Scientist: What stands out at this site is a phenylalanine on the target's first helix, its aromatic ring open to a partner. The target is a DUF1878 domain-containing protein from Peptostreptococcaceae, and the binder is a minibinder of three helices. Here are the two chains.

Target sequence: MCGIDIDIMRKFDFIEFRQDLLFRNTGLDRVLFEYEITRKQYEDLKDLMNNYEVLISKNEEVNHNQFEQDIYNIVIQQSGNTYFVESLVLEFYKQEMYKEVFTSLYAHMDKRKFRSSNFNK
Starting binder: HRRLDRLSGALRILERMYQRLQRFLREYRRDPEAAAADLAELREEFEEREEEFERAVDEEDEGFDAREMARRLVRDFERFLEELYEEL

Structure prediction before any mutation:
């Protein structure tokens, strides 16, 4: 007979996090819930997004494929799932979070940025 | 448009299930063997709560994505309970 260990507490925290996501129920929360993101994975994702935003603000080169690989390294259960990454970055953008990641790496999804350079008055 | 408050009956059941698990884990930390002996009762309680939950969800507004999220959360509870049972 062994005691409940730290793995059980991690699983319990996952359930608590999913309950929090359900109660808030924003578009971002639904992505995090749908793709079974843990609280720790979410914190690591936010750290990654902030790091990329800093690089972009310093006018340093960022690579789209490397960014997606970095996401997959945090959320291994969604490795290769480009739709997950696009959904996540878009929902961050809608929340006014990490907007330069979206505009710099996912410009093809933001037609206003592309068109505004052609239609300046 | 309906918010989570429209599922208040079902979400209240989920909250009770969560609080019951919290209480079990606190008891387990204090006395693992006594808590392990209580696990069969916990499973029976959850079976009853799951039945109440499904009735509450069926009475709520249709087409609301939160309904499906709530069902998946119940499956999370079920999976967690099964893992506890295997550990103990």
């Amino acid at each position: 007979m062994c005691g409940i260990d730290i793995d059980i507490m991690r699983k319990f925290d996952f359930i608590e996090f999913r309950q929090d996501l359900l109660f808030r129920n924003t578009g971002l929360d639904r992505v995090l819930f749908e793709y079974e993101i843990t609280r720790k994975q979410y914190e690591d994702l936010k750290d990654l997004m902030n790091n990329y935003e800093v690089l972009i603000s310093k006018n340093e080169e960022v690579n789209h494929n490397q960014f997606e690989q970095d996401i997959y390294n945090i959320v291994i259960q969604q490795s290769g799932n480009t739709y997950f990454v696009e959904s996540l970055v878009l929902e961050f953008y809608k929340q006014e979070m990490y907007k330069e990641v979206f505009t710099s790496l996912y410009a093809h999804m933001d037609k206003r940025k592309f068109r505004s350079s052609n239609f300046n008055k | 448009h309906r918010r989570l408050d429209r599922l208040s009956g079902a979400l209240r059941i989920l909250e009770r299930m969560y609080q019951r698990l919290q209480r079990f884990l606190r008891e387990y930390r204090r006395d693992p063997e006594a808590a392990a002996a209580d696990l069969a009762e916990l499973r029976e309680e959850f079976e009853e709560r799951e039945e109440e939950f499904e009735r509450a969800v069926d009475e709520e507004d249709e087409g609301f994505d939160a309904r499906e999220m709530a069902r998946r959360l119940v499956r999370d509870f079920e999976r967690f309970l099964e893992e506890l049972y295997e550990e103990l």

How does the starting design treat that ring?

Colleague: The ring is the target's Phe12, and the binder surrounds it. Tyr18, Leu21, Gln22 and Leu25 on binder helix 1 touch it from one side, and Phe80 on helix 3 from another. Charged pairs lie around this greasy centre: binder Asp76 with the target's Arg18, Glu83 with Lys11, and Arg72 with Glu34. All of this is computed, not measured: the structures are models, and each change in binding reflects how a structure prediction model scores that variant's interface.

Scientist: The first candidate goes to the centre, on helix 3, with the edit F80D. An aromatic ring becomes a short, negatively charged side chain. What happens?

Colleague: It is predicted to diminish binding severely, so the starting design stays the incumbent. Phe80 lies against the target's Ile8, Lys11, Phe12 and Ile15. With Asp80 the model finds no placement it trusts. A likely reason is that a small charged group cannot replace a ring among greasy neighbours, even with Lys11 close by.

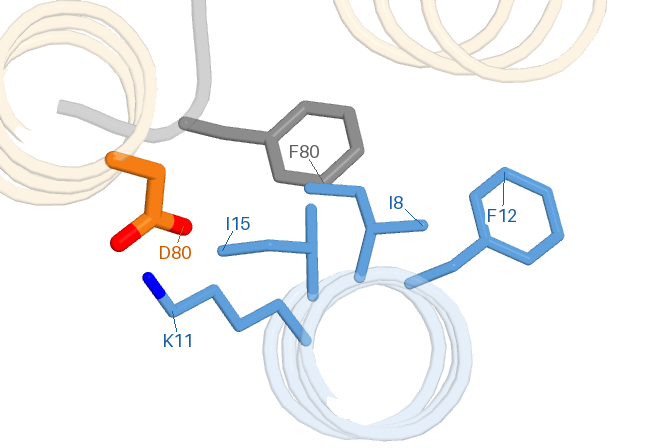
Close-up of F80D, with the old side chain in gray, the new one in orange and the target's Ile8, Lys11, Phe12 and Ile15 in blue. Dashes in these pictures mark polar contacts in a single prediction; the discussion ignores those that don't recur across predictions.

Scientist: Next is L73F, also on helix 3. It swaps a medium greasy side chain for a larger aromatic one.

Colleague: This edit is predicted to diminish binding, and the incumbent holds. Leu73 sits against the target's Arg18 and Gln19. Phe73 touches both and also reaches Ile15 and Leu22, while binder Tyr28 picks up Ile8. The contacts grow as the prediction worsens, so they don't explain the result.

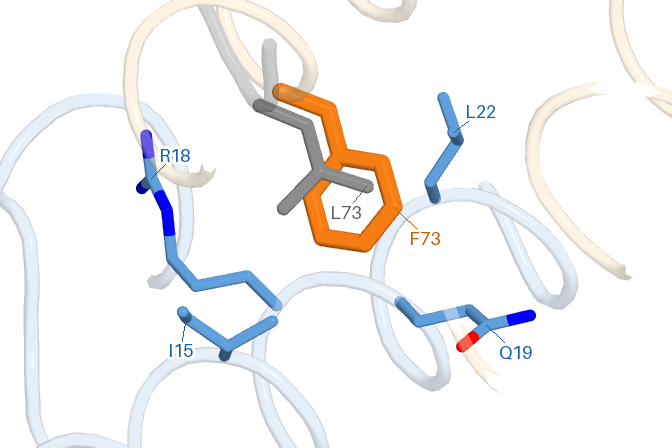
Close-up of L73F, with the target's Ile15, Arg18, Gln19 and Leu22.

Scientist: On helix 1, the candidate L14W trades leucine for the bulkiest side chain of all. Does the incumbent survive it?

Colleague: It does, because binding is predicted to diminish greatly. Leu14 only grazes the target's Gln19 and Leu22. Trp14 rests on Gln19 and hydrogen-bonds to it, yet that doesn't rescue the design. Perhaps there is too little room here for so large a group.

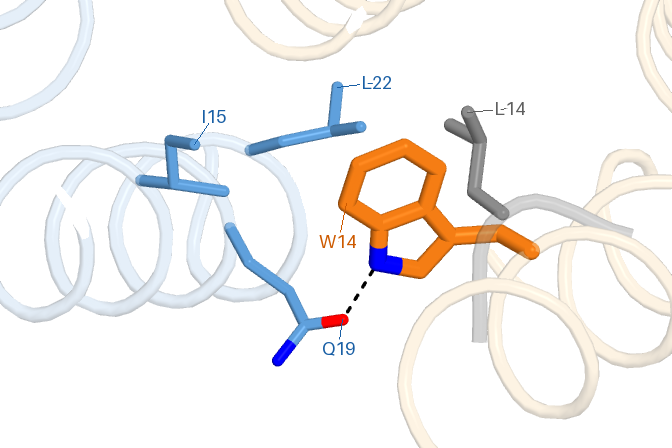
Close-up of L14W, with the target's Ile15, Gln19 and Leu22.

Scientist: Now a charge reversal near the end of helix 3: E83K.

Colleague: Binding is predicted to stay about level, so the edit isn't carried forward. Glu83 forms a salt bridge with the target's Lys11. Lys83 loses it and puts like charge beside like, though it still lies along Lys11. The salt bridge seems to contribute little in this prediction.

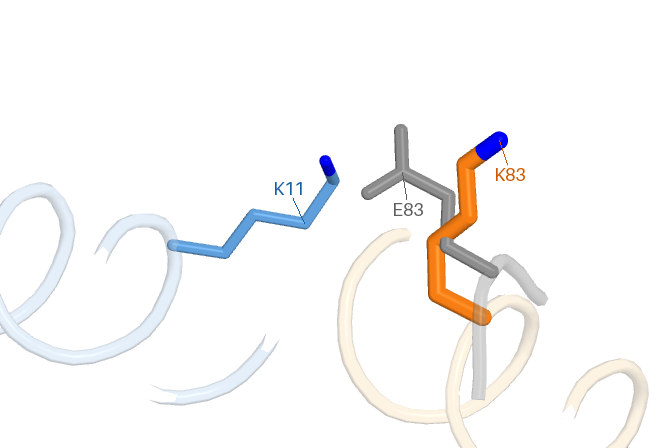
Close-up of E83K, with the target's Lys11.

Scientist: D76L removes a charge from the middle of helix 3 and puts a greasy side chain there. Is that a gain or a loss?

Colleague: Neither: predicted binding hardly moves, and the incumbent stays. Asp76 pairs with the target's Arg18 through a salt bridge. Leu76 gives that up and settles against Phe14 and Ile15 instead. The new greasy contact may roughly pay for the lost charge pair.

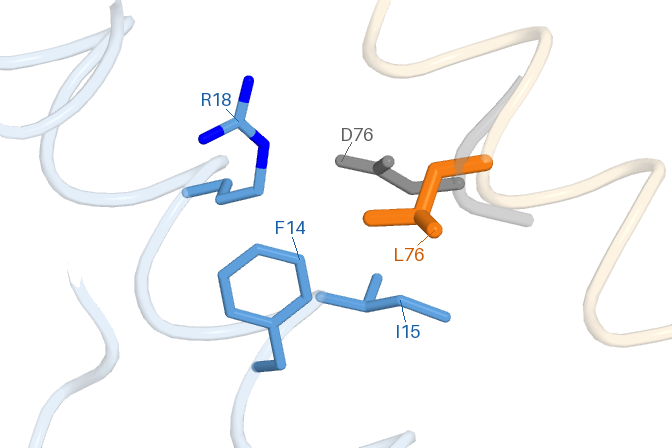
Close-up of D76L, with the target's Phe14, Ile15 and Arg18.

Scientist: M69A, at the start of the helix 3 contact surface, cuts a long, flexible side chain back to a single methyl group.

Colleague: The edit is predicted to diminish binding by a wide margin, leaving the incumbent in place. Met69 reaches the target's Leu22, Arg30 and Phe33. With Ala69, the model can't settle on a reliable arrangement. Alanine is probably too short to fill the space methionine occupies.

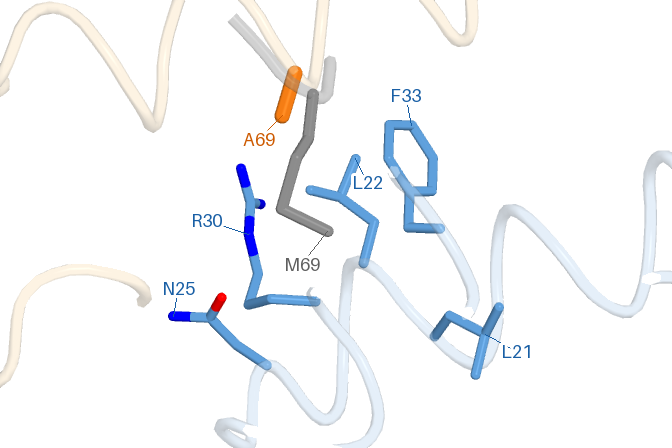
Close-up of M69A, with the target's Leu21, Leu22, Asn25, Arg30 and Phe33.

Scientist: Near the start of helix 1, L11M exchanges one greasy side chain for a longer, more flexible one.

Colleague: This candidate is predicted to boost binding, and it becomes the new incumbent. Leu11 touches the target's Leu22; Met11 keeps that contact and adds Phe23. Nearby, binder Leu7 also meets Phe23, and Glu15 hydrogen-bonds to Gln19. Methionine's extra length plausibly helps it reach the second residue.

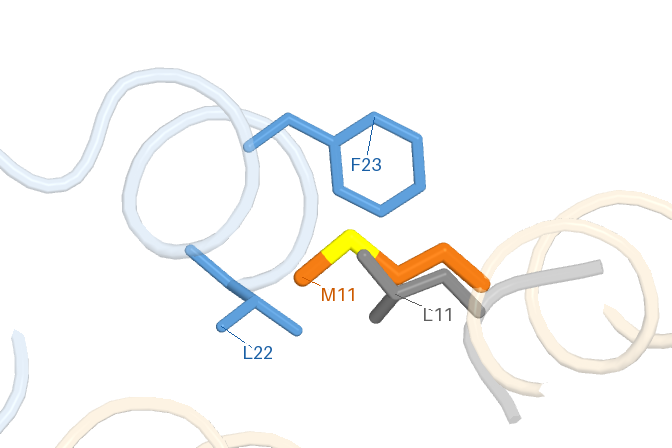
Close-up of L11M, with the target's Leu22 and Phe23.

Scientist: With Met11 in place, F77L on helix 3 replaces a ring with a smaller greasy side chain.

Colleague: Binding is predicted to diminish sharply, so Phe77 stays. Both side chains rest on the target's Ile15, and Tyr18 even gains contact with it. However, Leu7 loses Phe23 and Glu15 loses its hydrogen bond to Gln19. Leucine may simply fill less of the space than the ring does.

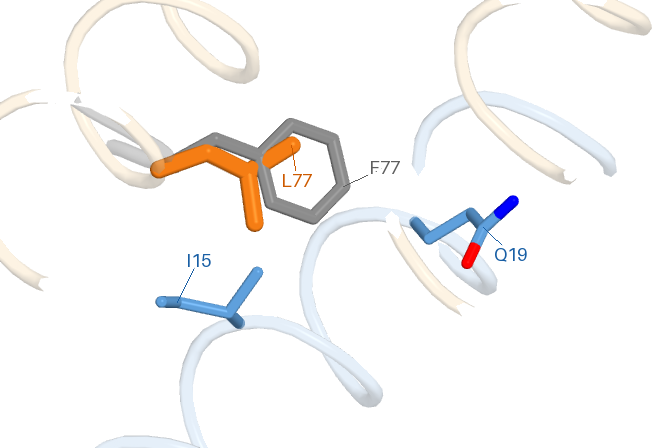
Close-up of F77L, with the target's Ile15 and Gln19.

Scientist: Back to position 76 on helix 3, this time with an aromatic side chain: D76F.

Colleague: It is predicted to diminish binding heavily, and the incumbent keeps Asp76. The salt bridge to the target's Arg18 goes, and no dependable pose replaces it. Losing that charge pair can't be the whole story, since D76L lost it too at little cost. The ring's bulk is the likelier problem.

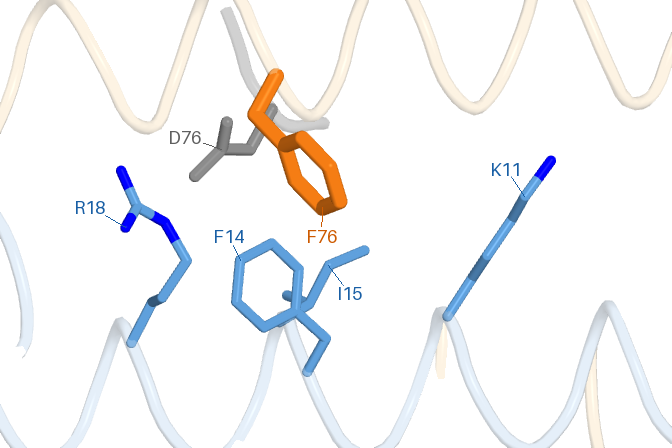
Close-up of D76F, with the target's Lys11, Phe14, Ile15 and Arg18.

Scientist: R2T is out in the loop before helix 1. It replaces a long, positively charged side chain with a small polar one.

Colleague: There is no real change in predicted binding, and the incumbent stands. Arg2 lies against the target's Phe23, whereas Thr2 has no lasting contact with the target. Leu7 loses Phe23 as well. This edge contact appears to be worth little.

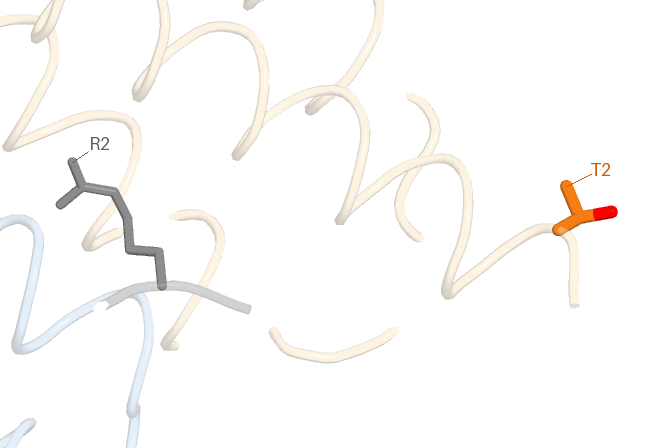
Close-up of R2T, with the old binder laid onto the new pose and no target residue near enough to be drawn.

Scientist: R29H, towards the far end of helix 1, swaps arginine for a shorter ring. Does that matter?

Colleague: Not noticeably: predicted binding is about the same, and the incumbent keeps Arg29. Arginine rests on the target's Met9, while His29 just brushes it. The shorter side chain probably reaches less far, but the prediction is indifferent.

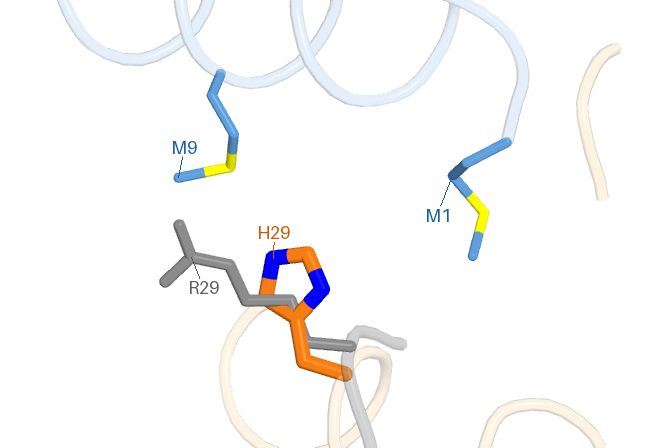
Close-up of R29H, with the target's Met1 and Met9.

Scientist: A66Q lies in the loop leading into helix 3. A tiny side chain becomes a longer polar one.

Colleague: That edit is predicted to boost binding, so the incumbent now carries both Met11 and Gln66. Ala66 scarcely meets the target's Leu22 and Asn25, while Gln66 lies firmly against both. The added length likely closes the gap, and a polar group suits a neighbour like Asn25.

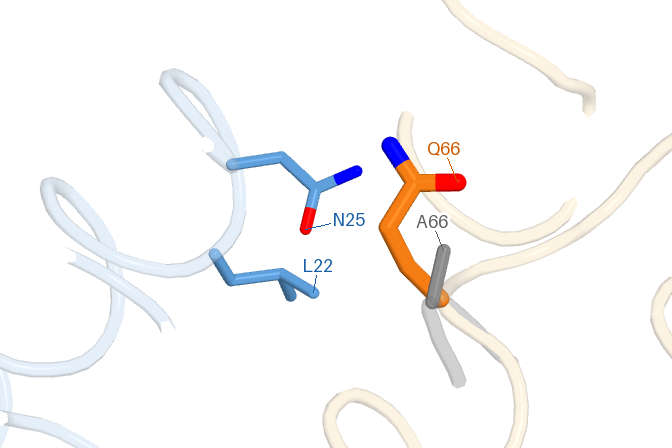
Close-up of A66Q, with the target's Leu22 and Asn25.

Scientist: Position 14 on helix 1 comes up again, now with a small polar side chain: L14S.

Colleague: Predicted binding diminishes dramatically, and Leu14 remains. Ser14 hydrogen-bonds to the target's Glu16, but the binder shifts in its pose. Met11 loses both Leu22 and Phe23, and Tyr18 loses its hydrogen bond to Glu16. New contacts, such as Met17 with Phe12, don't make up for this. Serine may be too small and polar to do leucine's job.

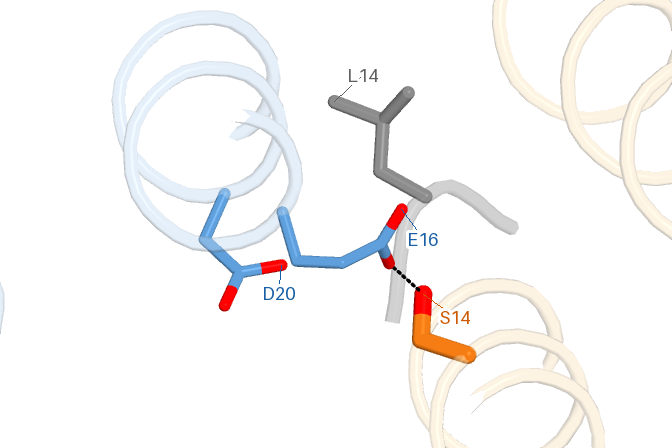
Close-up of L14S, with the old binder laid onto the new pose and the target's Glu16 and Asp20.

Scientist: L73I keeps position 73 greasy and nearly the same size, changing only where the side chain branches.

Colleague: Even so, it is predicted to diminish binding, and the incumbent keeps Leu73. That leucine touches Gln19. Ile73 also meets Arg18, Leu22 and Phe33, but Arg72 loses its hydrogen bond to the backbone of Glu34. That loss may contribute, though the contacts at position 73 itself don't account for the drop.

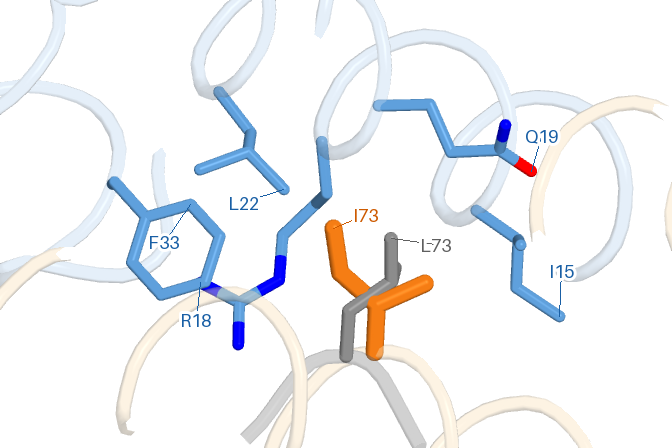
Close-up of L73I, with the target's Ile15, Arg18, Gln19, Leu22 and Phe33.

Scientist: M17I is on helix 1, another exchange of one greasy side chain for another.

Colleague: Predicted binding is essentially unchanged, so Met17 stays. Neither version holds any steady contact with the target. Elsewhere, Tyr28 loses a hydrogen bond to Asp5 and Arg72 loses the one to the backbone of Glu34, while Asp76 gains Ile15. A side chain that doesn't touch the target can plausibly vary at little cost.

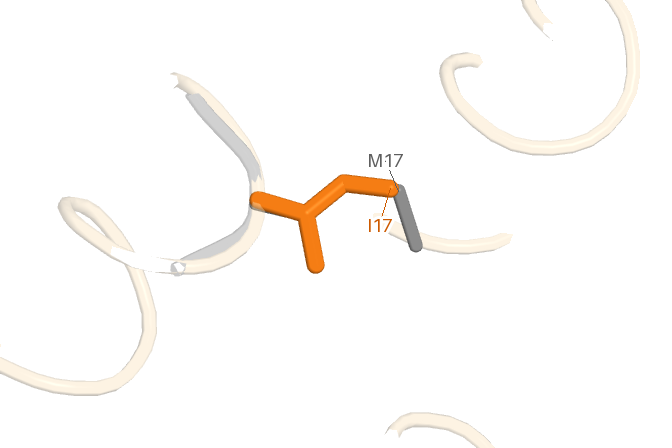
Close-up of M17I, with no target residue near enough to be drawn.

Scientist: Y18K touches the central ring itself. On helix 1, an aromatic side chain becomes a long, positively charged one.

Colleague: Perhaps surprisingly, binding is predicted to hold about steady, and the incumbent is kept. Tyr18 lies over Phe12, Glu16 and Gln19 and hydrogen-bonds to Glu16. Lys18 keeps the packing but not the hydrogen bond, and binder Gln22 forms one to Glu16 instead. Lysine's long chain and its charge, opposite to that of Glu16, may compensate for the missing ring.

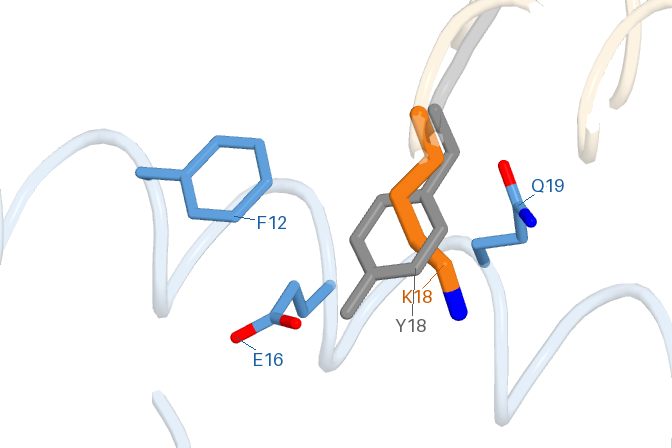
Close-up of Y18K, with the target's Phe12, Glu16 and Gln19.

Scientist: And L73E, which puts a negative charge at position 73 on helix 3, near the target's Arg18?

Colleague: It is predicted to diminish binding, so Leu73 holds its place. Glu73 touches Arg18 and Leu22 and hydrogen-bonds to the backbone of Gln19, where leucine only rests on Gln19. Burying a charge beside greasy neighbours may cost more than those contacts return.

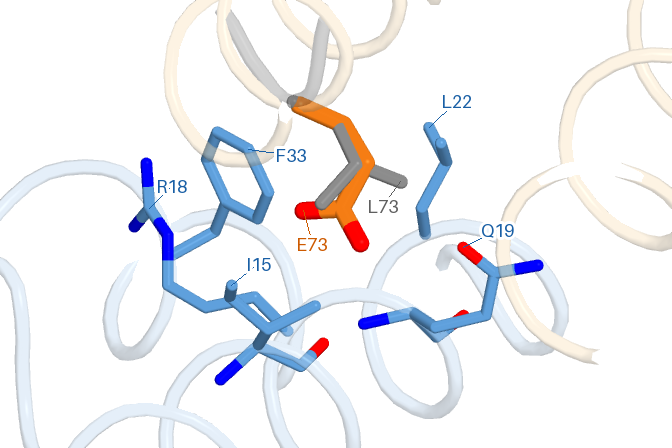
Close-up of L73E, with the target's Ile15, Arg18, Gln19, Leu22 and Phe33.

Scientist: So which design comes out on top?

Colleague: The one carrying L11M and A66Q. It is predicted to bind far better than the starting design, though whether it binds at all is unknown.

Final binder: HRRLDRLSGAMRILERMYQRLQRFLREYRRDPEAAAADLAELREEFEEREEEFERAVDEEDEGFDQREMARRLVRDFERFLEELYEEL

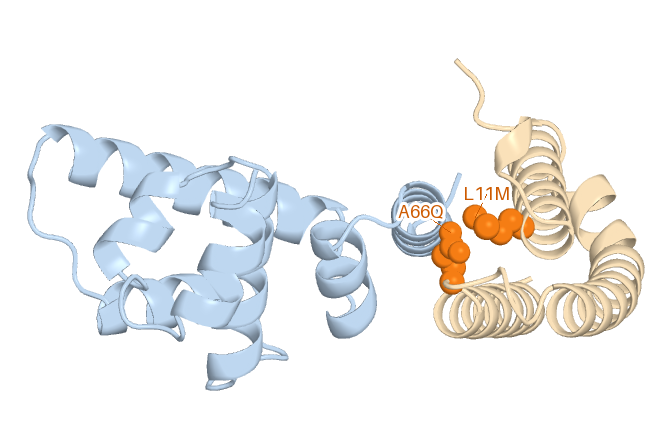
The whole final complex, with the target in pale blue, the binder in pale orange and the side chains that differ from the start as orange spheres.

Scientist: What does this target want from a binder, then?

Colleague: The predictions favor a greasy core facing the target's first helix. Phe80 sits at its heart and doesn't tolerate a charge. Phe77 needs its ring, since even leucine falls well short. Position 69 wants a long, greasy side chain rather than alanine, and position 14 favors leucine over both a very large and a small polar one. Leucine is also the best choice tried at 73, where phenylalanine, isoleucine and glutamate all do worse despite touching more of the target.

Around that core, reach pays: methionine at 11 extends to Phe23, and glutamine at 66 covers Leu22 and Asn25. Position 76 accepts aspartate or leucine but not phenylalanine. Positions 2, 17, 18, 29 and 83 each tolerate the one swap tried, so they look like places to adjust other properties. What to avoid is a charge or a cut-back side chain in the core, bulk where space is tight, and the assumption that more contacts mean better predicted binding.